# An antibody Fv at the surface of a bacterial acyl carrier protein

## The starting interface

The starting design is an antibody Fv that sits along a loop region of a bacterial acyl carrier protein, mainly through its heavy chain. All structures and binding effects described here come from prediction, and none is measured.

Target: MTPNAQILHNKINEVLEESGRERVAELTPLARLKQDLDLDSLDLAVLTVKIEAATGIDIFADGLVETVGEILAKMQR

Starting design: VH: QVQLVQSGAELKKPGSSVKVSCKASGYTNSVSDFNWVKQAPGQGLEWIGRIMNGSGETHYNQDFKDKATLTVDKSTNTAYMELSSLRSEDTAVYYCARLLLSLGIDWGQGTLVTVSS VL: DIQMTQSPSTLSASVGDRVTITCKASENVNNLFSWYQQKPGKAPKLLIYGVSNLGTGVPSRFSGSGSGTDFTLTISSLQPDDFATYYCGQEDPTSWTFGQGTKVEVK

This is the structural model for those sequences.
Amino acid sequence: MTPNAQILHNKINEVLEESGRERVAELTPLARLKQDLDLDSLDLAVLTVKIEAATGIDIFADGLVETVGEILAKMQR
Amino acid sequence: QVQLVQSGAELKKPGSSVKVSCKASGYTNSVSDFNWVKQAPGQGLEWIGRIMNGSGETHYNQDFKDKATLTVDKSTNTAYMELSSLRSEDTAVYYCARLLLSLGIDWGQGTLVTVSS
Amino acid sequence: DIQMTQSPSTLSASVGDRVTITCKASENVNNLFSWYQQKPGKAPKLLIYGVSNLGTGVPSRFSGSGSGTDFTLTISSLQPDDFATYYCGQEDPTSWTFGQGTKVEVK
């Protein structure tokens, strides 16, 4: 697992826990943020802030993302 | 680590059906998938479809939507693929696979299905 | 659906050669693009994911590059363990598409 994949997985779990939801032990990069992880607009805003704080990368700078894998790809830039 | 174990080889007659299983060992509370991939003898990889473990939502390659039916049993963490109306062209090794951030891609060992008259 | 076309279909090479395999998509690929290695009788093995990231335990002689519709797998110095068939693939929430494969065989 790459460092960015670990950061992303951890930050998603932080968002889930802070909203009272259970951590996800295994996560596919194909998971859709809204449909599969049930992340609403507020959750996504929090997630974006957490990733920027950890990596310096604004994952929405270049457009919309729908999946975990799309976030990971943005983190590589 | 998570291991995918598939059911054993099958010898079937044309016109019959077969159900292949893929059992994942390991973690509770996953947002994960099960994919099925066909590889005919001497041929490349052909994606059949995907089923999401939690929701049961499916996506099919259009070439297989009338051939394959994907299901999952969450209580046993086991995915199933049923192939209907078997023909000789369905002879292949069938793989299950999962795409996971922690492991990349995890492949089952493959299940040989042979269709002969 | 995106179509993936690999070149070449077969490649003869010697140990120590630099090997380049290309994959062309019929339309722009998002960033979930991978390369796989497969040996006879075995399941495929992930080499490269996300265009350029090495899979776990994959030797550094393997590298991936590309964007848009054009992608490349490079083996900088071919080793005996590298004679195999290679596939490109792209993954999205509704599909998983593979190239037709490239067999790398001993010259």
């Amino acid at each position: 697992m790459t460092p960015n994949a670990q950061i992303l997985h951890n930050k998603i779990n932080e968002v889930l826990e802070e909203s009272g939801r259970e951590r996800v032990a295994e996560l596919t990069p194909l998971a859709r943020l809204k449909q599969d992880l049930d992340l609403d607009s507020l959750d996504l805003a929090v997630l974006t802030v957490k990733i920027e704080a950890a990596t310096g990368i604004d994952i929405f700078a270049d457009g919309l993302v729908e999946t975990v894998g799309e976030i990971l790809a943005k983190m590589q830039r | 680590q998570v291991q995918l174990v598939q059911s054993g080889a099958e010898l079937k007659k044309p016109g019959s059906s077969v159900k292949v299983s893929c059992k994942a060992s390991g973690y509770t509370n996953s947002v994960s998938d099960f994919n099925w991939v066909k590889q005919a003898p001497g041929q490349g990889l052909e994606w059949i479809g995907r089923i999401m473990n939690g929701s049961g939502e499916t996506h099919y390659n259009q070439d297989f939507k009338d051939k394959a039916t994907l299901t999952v049993d969450k209580s046993t963490n086991t995915a199933y693929m049923e192939l209907s109306s078997l023909r000789s062209e369905d002879t292949a090794v069938y793989y299950c696979a999962r795409l996971l951030l922690s492991l990349g891609i995890d492949w089952g060992q493959g299940t040989l299905v042979t269709v002969s008259s | 659906d995106i179509q993936m076309t690999q070149s070449p279909s077969t490649l003869s090479a010697s140990v120590g050669d630099r090997v380049t395999i290309t994959c062309k998509a019929s339309e722009n690929v998002n960033n979930l693009f991978s390369w796989y290695q497969q040996k006879p009788g075995k399941a495929p093995k992930l080499l490269i994911y996300g265009v350029s990231n090495l899979g776990t335990g994959v030797p550094s002689r393997f590298s991936g590059s590309g964007s848009g519709t054009d992608f490349t797998l490079t083996i900088s110095s071919l080793q005996p363990d590298d004679f195999a068939t290679y596939y490109c693939g792209q993954e999205d929430p509704t599909s998983w598409t593979f190239g037709q494969g490239t067999k790398v065989e001993v010259k």

The prefixes H: and L: mark the binder's heavy and light chains, each numbered sequentially; unprefixed residues belong to the target. CDR-H1 runs beside the stretch from Glu22 to Thr28, forming backbone hydrogen bonds. CDR-H3 covers Leu27 to Leu30, and salt bridges join H:Arg98 to Glu26 and H:Glu57 to Arg32. The light chain reaches Arg32, Thr67, Gly69 and Gln76. Each step modifies the template, meaning the best design so far.

## CDR-H1 and its neighbouring loops

Step 1 combines H:N29G and H:D33N. H:Asn29 rests against Glu22 and hydrogen-bonds to the backbones of Arg23 and Ala25, while H:Asp33 grazes Thr28 and Leu30. The net prediction is poorer binding, so the starting design remains the template. H:Asn33 bonds to Thr28 and contacts Leu30, but H:Gly29 has no lasting partner, and H:Val31 loses its backbone bonds. A flexible glycine may loosen the loop, although its effect is not isolated.

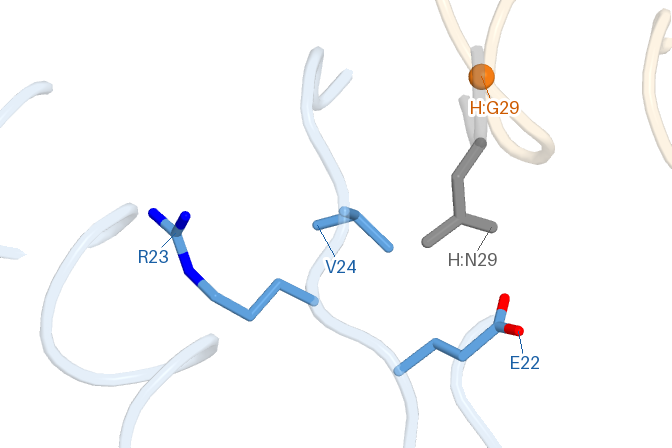
H:N29G is shown with the old side chain in gray, the new residue in orange, and target Glu22, Arg23 and Val24 in blue. In every panel, a dashed line is a polar contact in that particular model; a bond that most other predictions lack is treated as absent in the text.

Step 2 introduces H:S32F, H:M52I and L:E91L. The original residues make only glancing contacts: H:Ser32 with Thr28, H:Met52 with Thr28 and Asp36, and L:Glu91 with Leu30. With these substitutions on the binder, predicted binding goes up, and the variant becomes the template. H:Phe32 lies against Glu26 and H:Ile52 against Leu30, and CDR-H1 gains hydrogen bonds to Glu22, the Glu26 backbone and Thr28. L:Leu91 has no persistent contact. More nonpolar surroundings plausibly suit Leu30, but no single substitution can be credited.

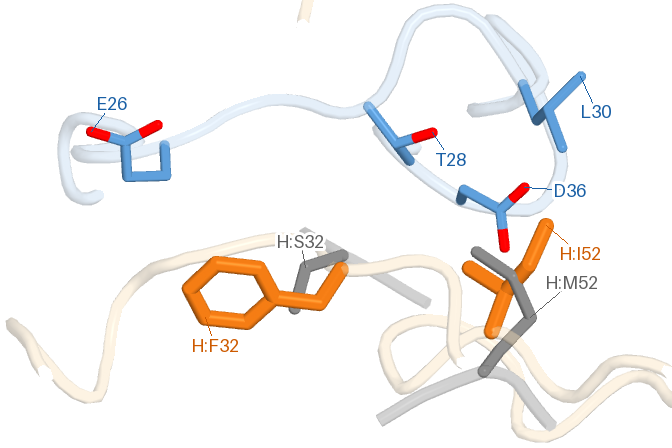
H:M52I and H:S32F are shown with Glu26, Thr28, Leu30 and Asp36.

## CDR-H2 and the tip of CDR-H3

Step 3 makes H:S55Y, replacing a serine that contacts Gln35 and hydrogen-bonds to Asp36. Benchmarked against the template, the variant ranks about equally for predicted binding and is not retained. The tyrosine only brushes Arg32, Gln35 and Asp36, which suggests that the serine's hydrogen bonds contribute little net benefit.

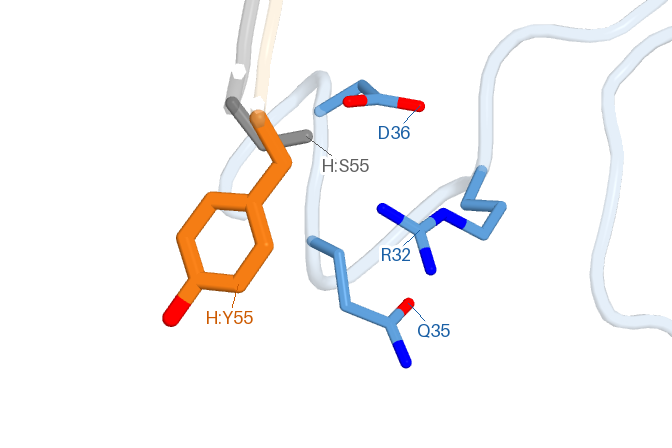
H:S55Y is shown with Arg32, Gln35 and Asp36.

Step 4 pairs H:S55D, at the same serine, with H:L101I, whose leucine contacts Ala5, His9, Pro29 and Leu72. Should the binder carry both, its affinity is expected to hold roughly steady, so the template stays. H:Asp55 forms a salt bridge with Arg32 but lies near the negative Asp36, effects that may cancel. H:Ile101 meets Met1, Ala5, His9, Leu27 and Val68, apparently filling a similar hydrophobic role to leucine.

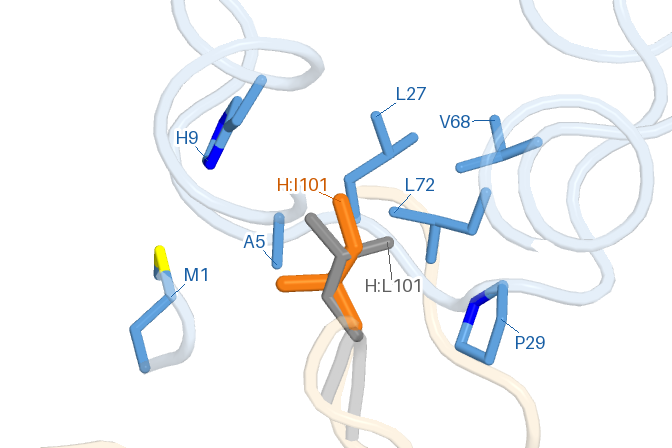
H:L101I is shown with Met1, Ala5, His9, Leu27, Pro29, Val68 and Leu72.

## Along the Glu22 to Leu30 stretch

Step 5 combines H:N29L and H:R50N. In the template, H:Asn29 hydrogen-bonds to Glu22, Arg23 and Ala25, and H:Arg50 leans on Leu30. The pair leaves the Fv a far weaker predicted binder and is discarded. H:Leu29 still touches Glu22 and keeps the backbone bond to Ala25, but its side chain cannot form hydrogen bonds. H:Asn50 loses Leu30, perhaps because it is too short. Either loss could contribute.

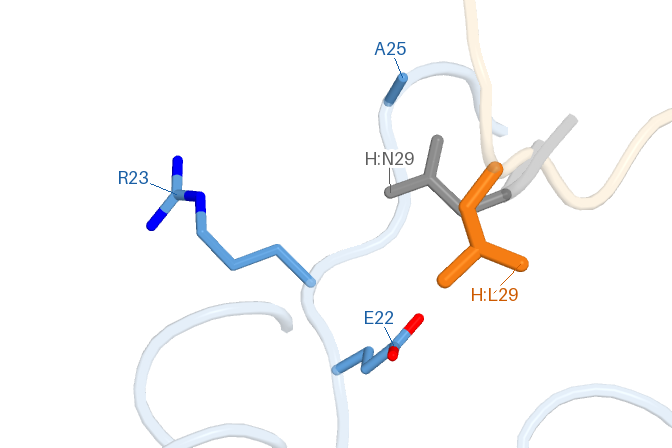
H:N29L is shown with Glu22, Arg23 and Ala25.

Step 6 joins the same H:N29L to H:L101E, replacing the leucine beside Ala5, His9, Pro29 and Leu72. The computed result is much poorer binding, and the template is unchanged. No reliable binding pose emerges, so new contacts cannot be assigned. A charge in this largely nonpolar patch is probably costly, and the missing asparagine may add to the penalty.

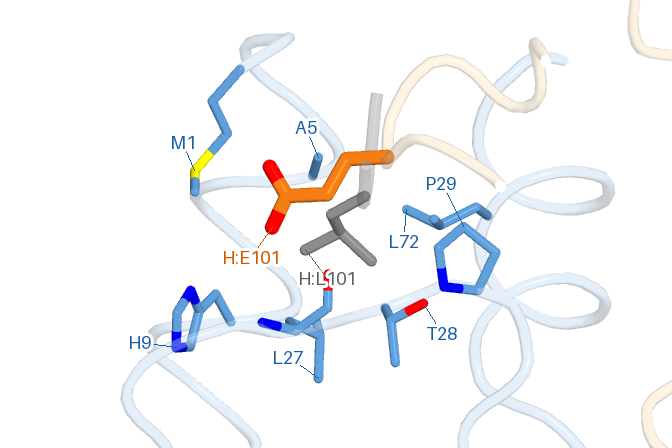
H:L101E is shown with Met1, Ala5, His9, Leu27, Thr28, Pro29 and Leu72.

Step 7 introduces H:L100P and L:D92N. H:Leu100 skims Pro29, and L:Asp92 has no regular target partner. With both on the binder, modelled binding rises, and this variant becomes the template. Neither new residue engages the target appreciably. However, the flanking H:Leu99 and H:Leu101 regain backbone hydrogen bonds to Thr28 and Leu27, respectively, while H:Val31 loses its bond to Thr28. Proline may hold CDR-H3 in a suitable shape, although removing the light-chain charge could also matter.

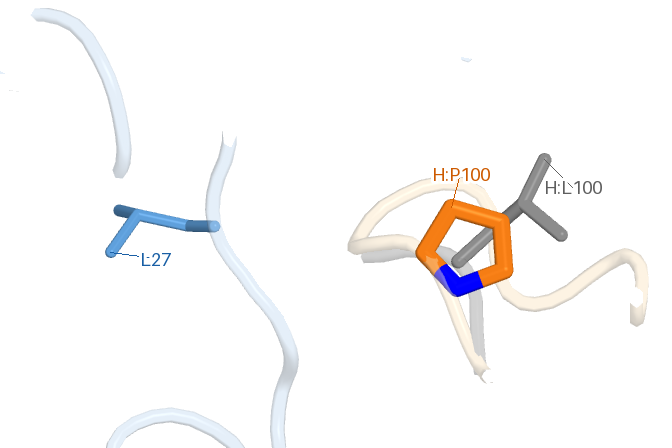
H:L100P is shown with Leu27.

## The light-chain framework and the heavy-chain loops

Step 8 makes L:Y49L at a framework tyrosine in marginal contact with Thr2. Compared with the template, the variant ranks lower for predicted binding and is set aside. The leucine makes no sustained contact, and the Fv shifts: H:Phe32 meets Thr28, Ala31 and Asp36, while H:Val2, H:Tyr27 and H:Asn29 lose packing contacts. The aromatic ring may support the binding orientation indirectly.

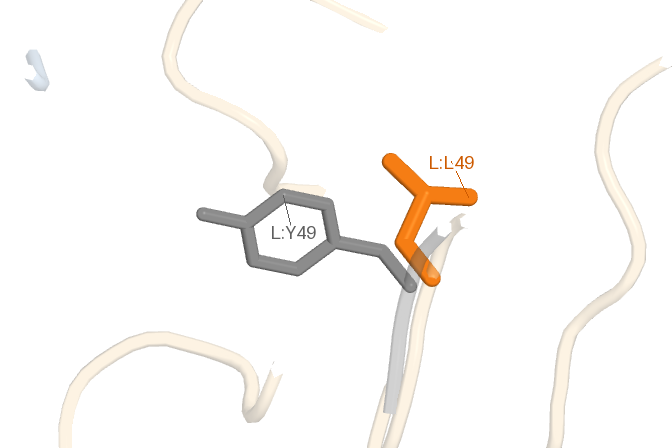
L:Y49L is shown with the old binder laid onto the new pose and no target residue close enough to draw.

Step 9 combines H:V31P, H:S55P and H:L99V. H:Val31 pairs with the Glu26 backbone and touches Leu27, H:Ser55 engages Gln35 and Asp36, and H:Leu99 bonds to Thr28 while covering Pro29 and Leu30. If the binder carries all three, its predicted affinity falls sharply, so none is kept. H:Val99 preserves the leucine's contacts, whereas the prolines scarcely reach the target. Proline lacks a backbone amide hydrogen and restricts loop shape, so it may disrupt backbone bonding at these sites.

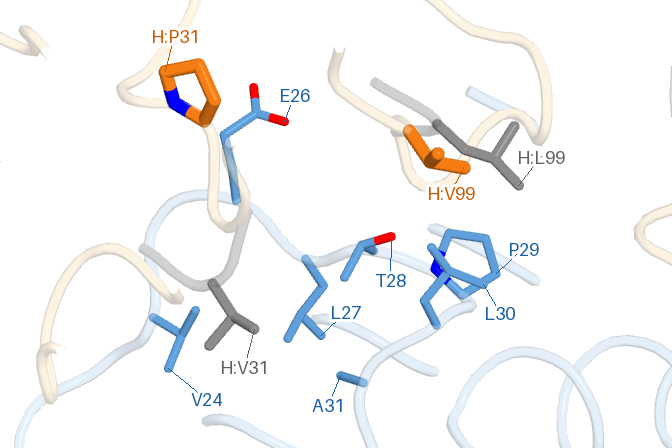
H:L99V and H:V31P are shown with Val24 and Glu26 through Ala31.

## CDR-L3 and CDR-L2

Step 10 makes L:P93E, replacing a proline that rests on Leu30 in the template. The overall prediction is improved binding, and the substitution is carried forward. L:Glu93 lies near the like-charged Glu70, so its own contacts do not explain the gain. The benefit may be indirect, since L:Leu91 now reaches Leu30 and H:Val31 recovers its backbone bond to Thr28.

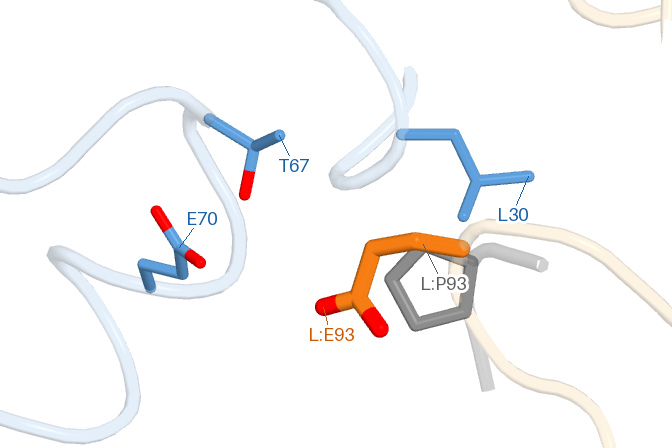
L:P93E is shown with Leu30, Thr67 and Glu70.

Step 11 makes L:W96F at a tryptophan with no persistent target contact. With this substitution on the binder, computed binding is essentially flat, and the template stays. The phenylalanine also stands clear of the target, consistent with either aromatic ring being acceptable here.

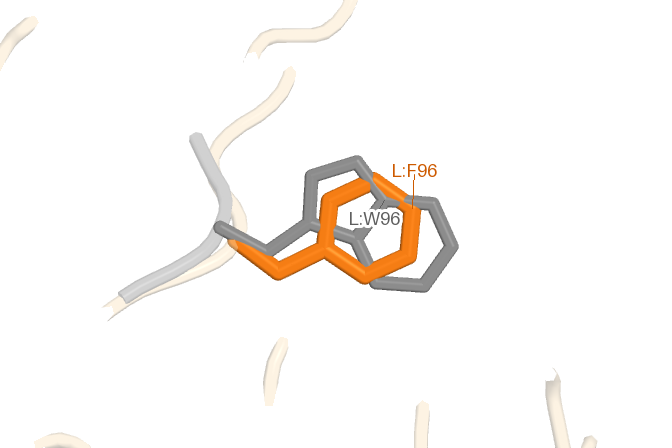
L:W96F is shown, with no target residue close enough to draw.

Step 12 combines L:V51A with L:W96F; neither original residue steadily engages the target. Set against the template, the variant ranks about the same for predicted binding and is not adopted. Neither replacement gains a contact, so these modest reductions in size probably go unnoticed at the interface.

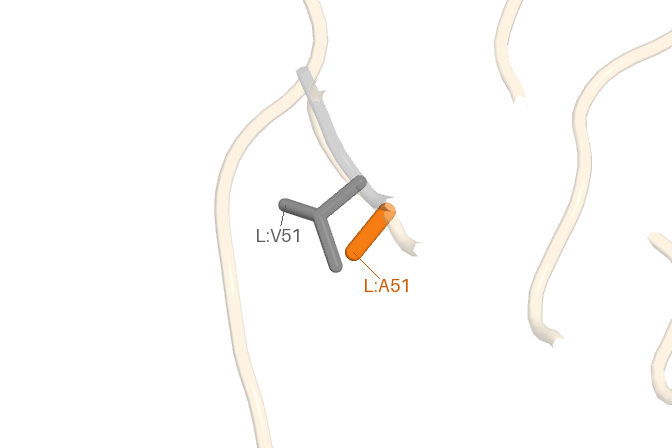
L:V51A is shown, with no target residue near enough to include.

## Around Leu30, Arg32 and Asp36

Step 13 introduces H:S30E, H:D33N and H:R50I. H:Ser30 hydrogen-bonds to the Glu26 backbone, H:Asp33 bonds to Thr28 and touches Leu30, and H:Arg50 also meets Leu30. Together they leave a much weaker binder in the model and are dropped. The Fv moves, with H:Glu30 only grazing Ala25, H:Asn33 bonding to Glu26, and H:Ile50 contacting Thr28 and Leu30. H:Asn29 loses its bond to Glu22. Placing glutamate beside the acidic Glu26 is one possible cause.

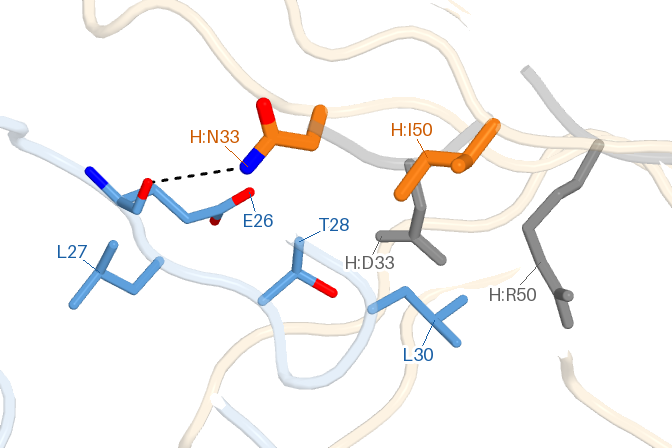
H:D33N and H:R50I are shown with Glu26, Leu27, Thr28 and Leu30.

Step 14 makes H:E57A. The glutamate lies against Arg32 and forms a salt bridge with it, but is also close to Asp36. On balance, the prediction is poorer binding, and the template keeps glutamate. Alanine hardly reaches Arg32, and the bond from H:Asn29 to Glu22 disappears. The attraction to Arg32 appears to outweigh any repulsion from Asp36.

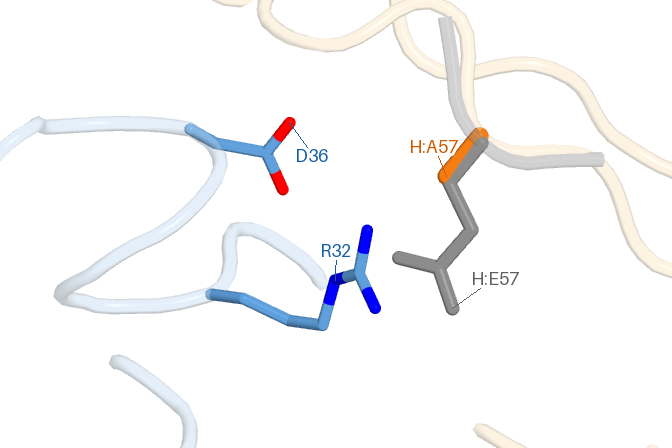
H:E57A is shown with Arg32 and Asp36.

Step 15 makes H:I52V at the isoleucine lying against Leu30. With valine on the binder, predicted binding is far below that of the template, so isoleucine stays. Valine loses Leu30 and only brushes Asp36. The Fv repositions, bringing H:Phe32 onto Val24 and Leu27 and separating H:Tyr27 from Ala25. Isoleucine's extra carbon may provide the reach needed to seat the binder on Leu30.

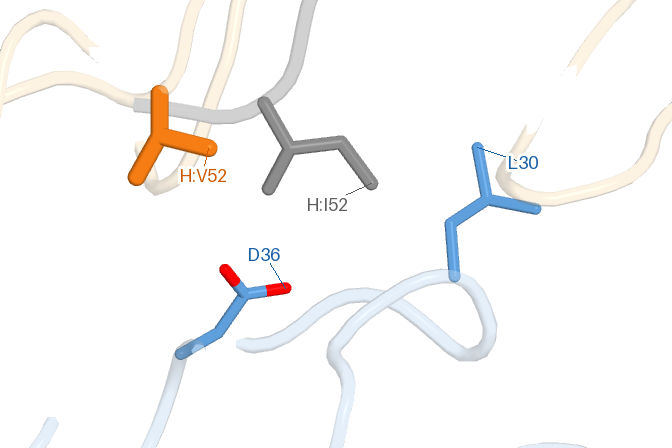
H:I52V is shown with Leu30 and Asp36.

Step 16 combines H:D33H, H:G54M and H:L103F. H:Asp33 engages Thr28 and Leu30, H:Gly54 skims Gln35 and Asp36, and H:Leu103 contacts Pro29. Should the binder carry these substitutions, its affinity is expected to fall steeply, and the template stands. H:His33 hydrogen-bonds to Asp36 instead of Thr28, H:Met54 finds no stable partner, and H:Phe103 adds Leu72. H:Arg50 and H:Ile52 lose Leu30, suggesting that added bulk nearby disturbs their fit.

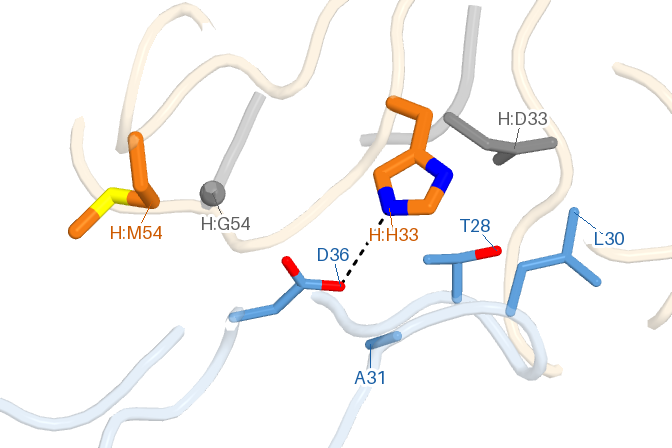
H:D33H and H:G54M are shown with Thr28, Leu30, Ala31 and Asp36.

## The resulting interface

The best design is the template from step 10, which ranks far above the start for predicted binding and has a confidently modelled interface. It carries H:S32F, H:M52I, H:L100P, L:E91L, L:D92N and L:P93E.

Final design: VH: QVQLVQSGAELKKPGSSVKVSCKASGYTNSVFDFNWVKQAPGQGLEWIGRIINGSGETHYNQDFKDKATLTVDKSTNTAYMELSSLRSEDTAVYYCARLPLSLGIDWGQGTLVTVSS VL: DIQMTQSPSTLSASVGDRVTITCKASENVNNLFSWYQQKPGKAPKLLIYGVSNLGTGVPSRFSGSGSGTDFTLTISSLQPDDFATYYCGQLNETSWTFGQGTKVEVK

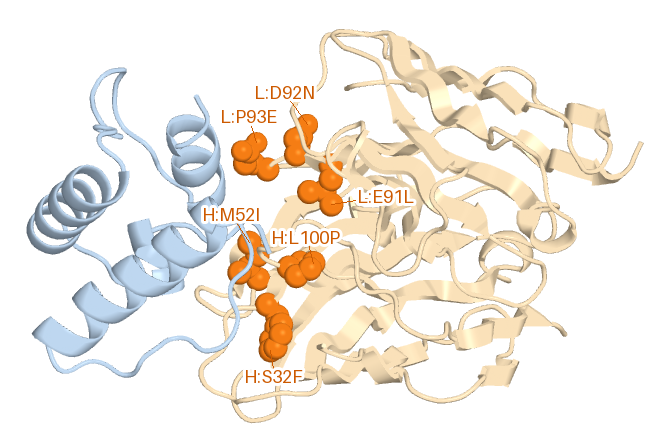
The whole final complex is shown with the target in pale blue, the binder in pale orange, and side chains that differ from the start as orange spheres.

The predictions favor a binder that follows the target backbone from Arg23 to Thr28 with hydrogen bonds and surrounds Pro29 and Leu30 with nonpolar surface. The clearest side-chain preferences, from single substitutions, are H:Ile52 against Leu30, acidic H:Glu57 opposite Arg32, tyrosine over leucine at L:49, and glutamate over proline at L:93. The last two seem to act indirectly.

Combined substitutions give less certain support to hydrogen-bonding H:Asn29, H:Ser30 and H:Asp33, the long H:Arg50, and leucine or isoleucine at H:101. H:Phe32, H:Pro100, L:Leu91 and L:Asn92 are favored only as members of groups, and the salt bridge from H:Arg98 to Glu26 is present but untested. H:55 accepts tyrosine or aspartate, and L:51 and L:96 accept conservative changes, without predicted gain.

The predictions argue against shortening H:Ile52 or removing the acid at H:57. More tentatively, they disfavor negative charge at H:30 or H:101, proline at the backbone-bonded H:31 and H:55, and extra bulk at H:33 and H:54.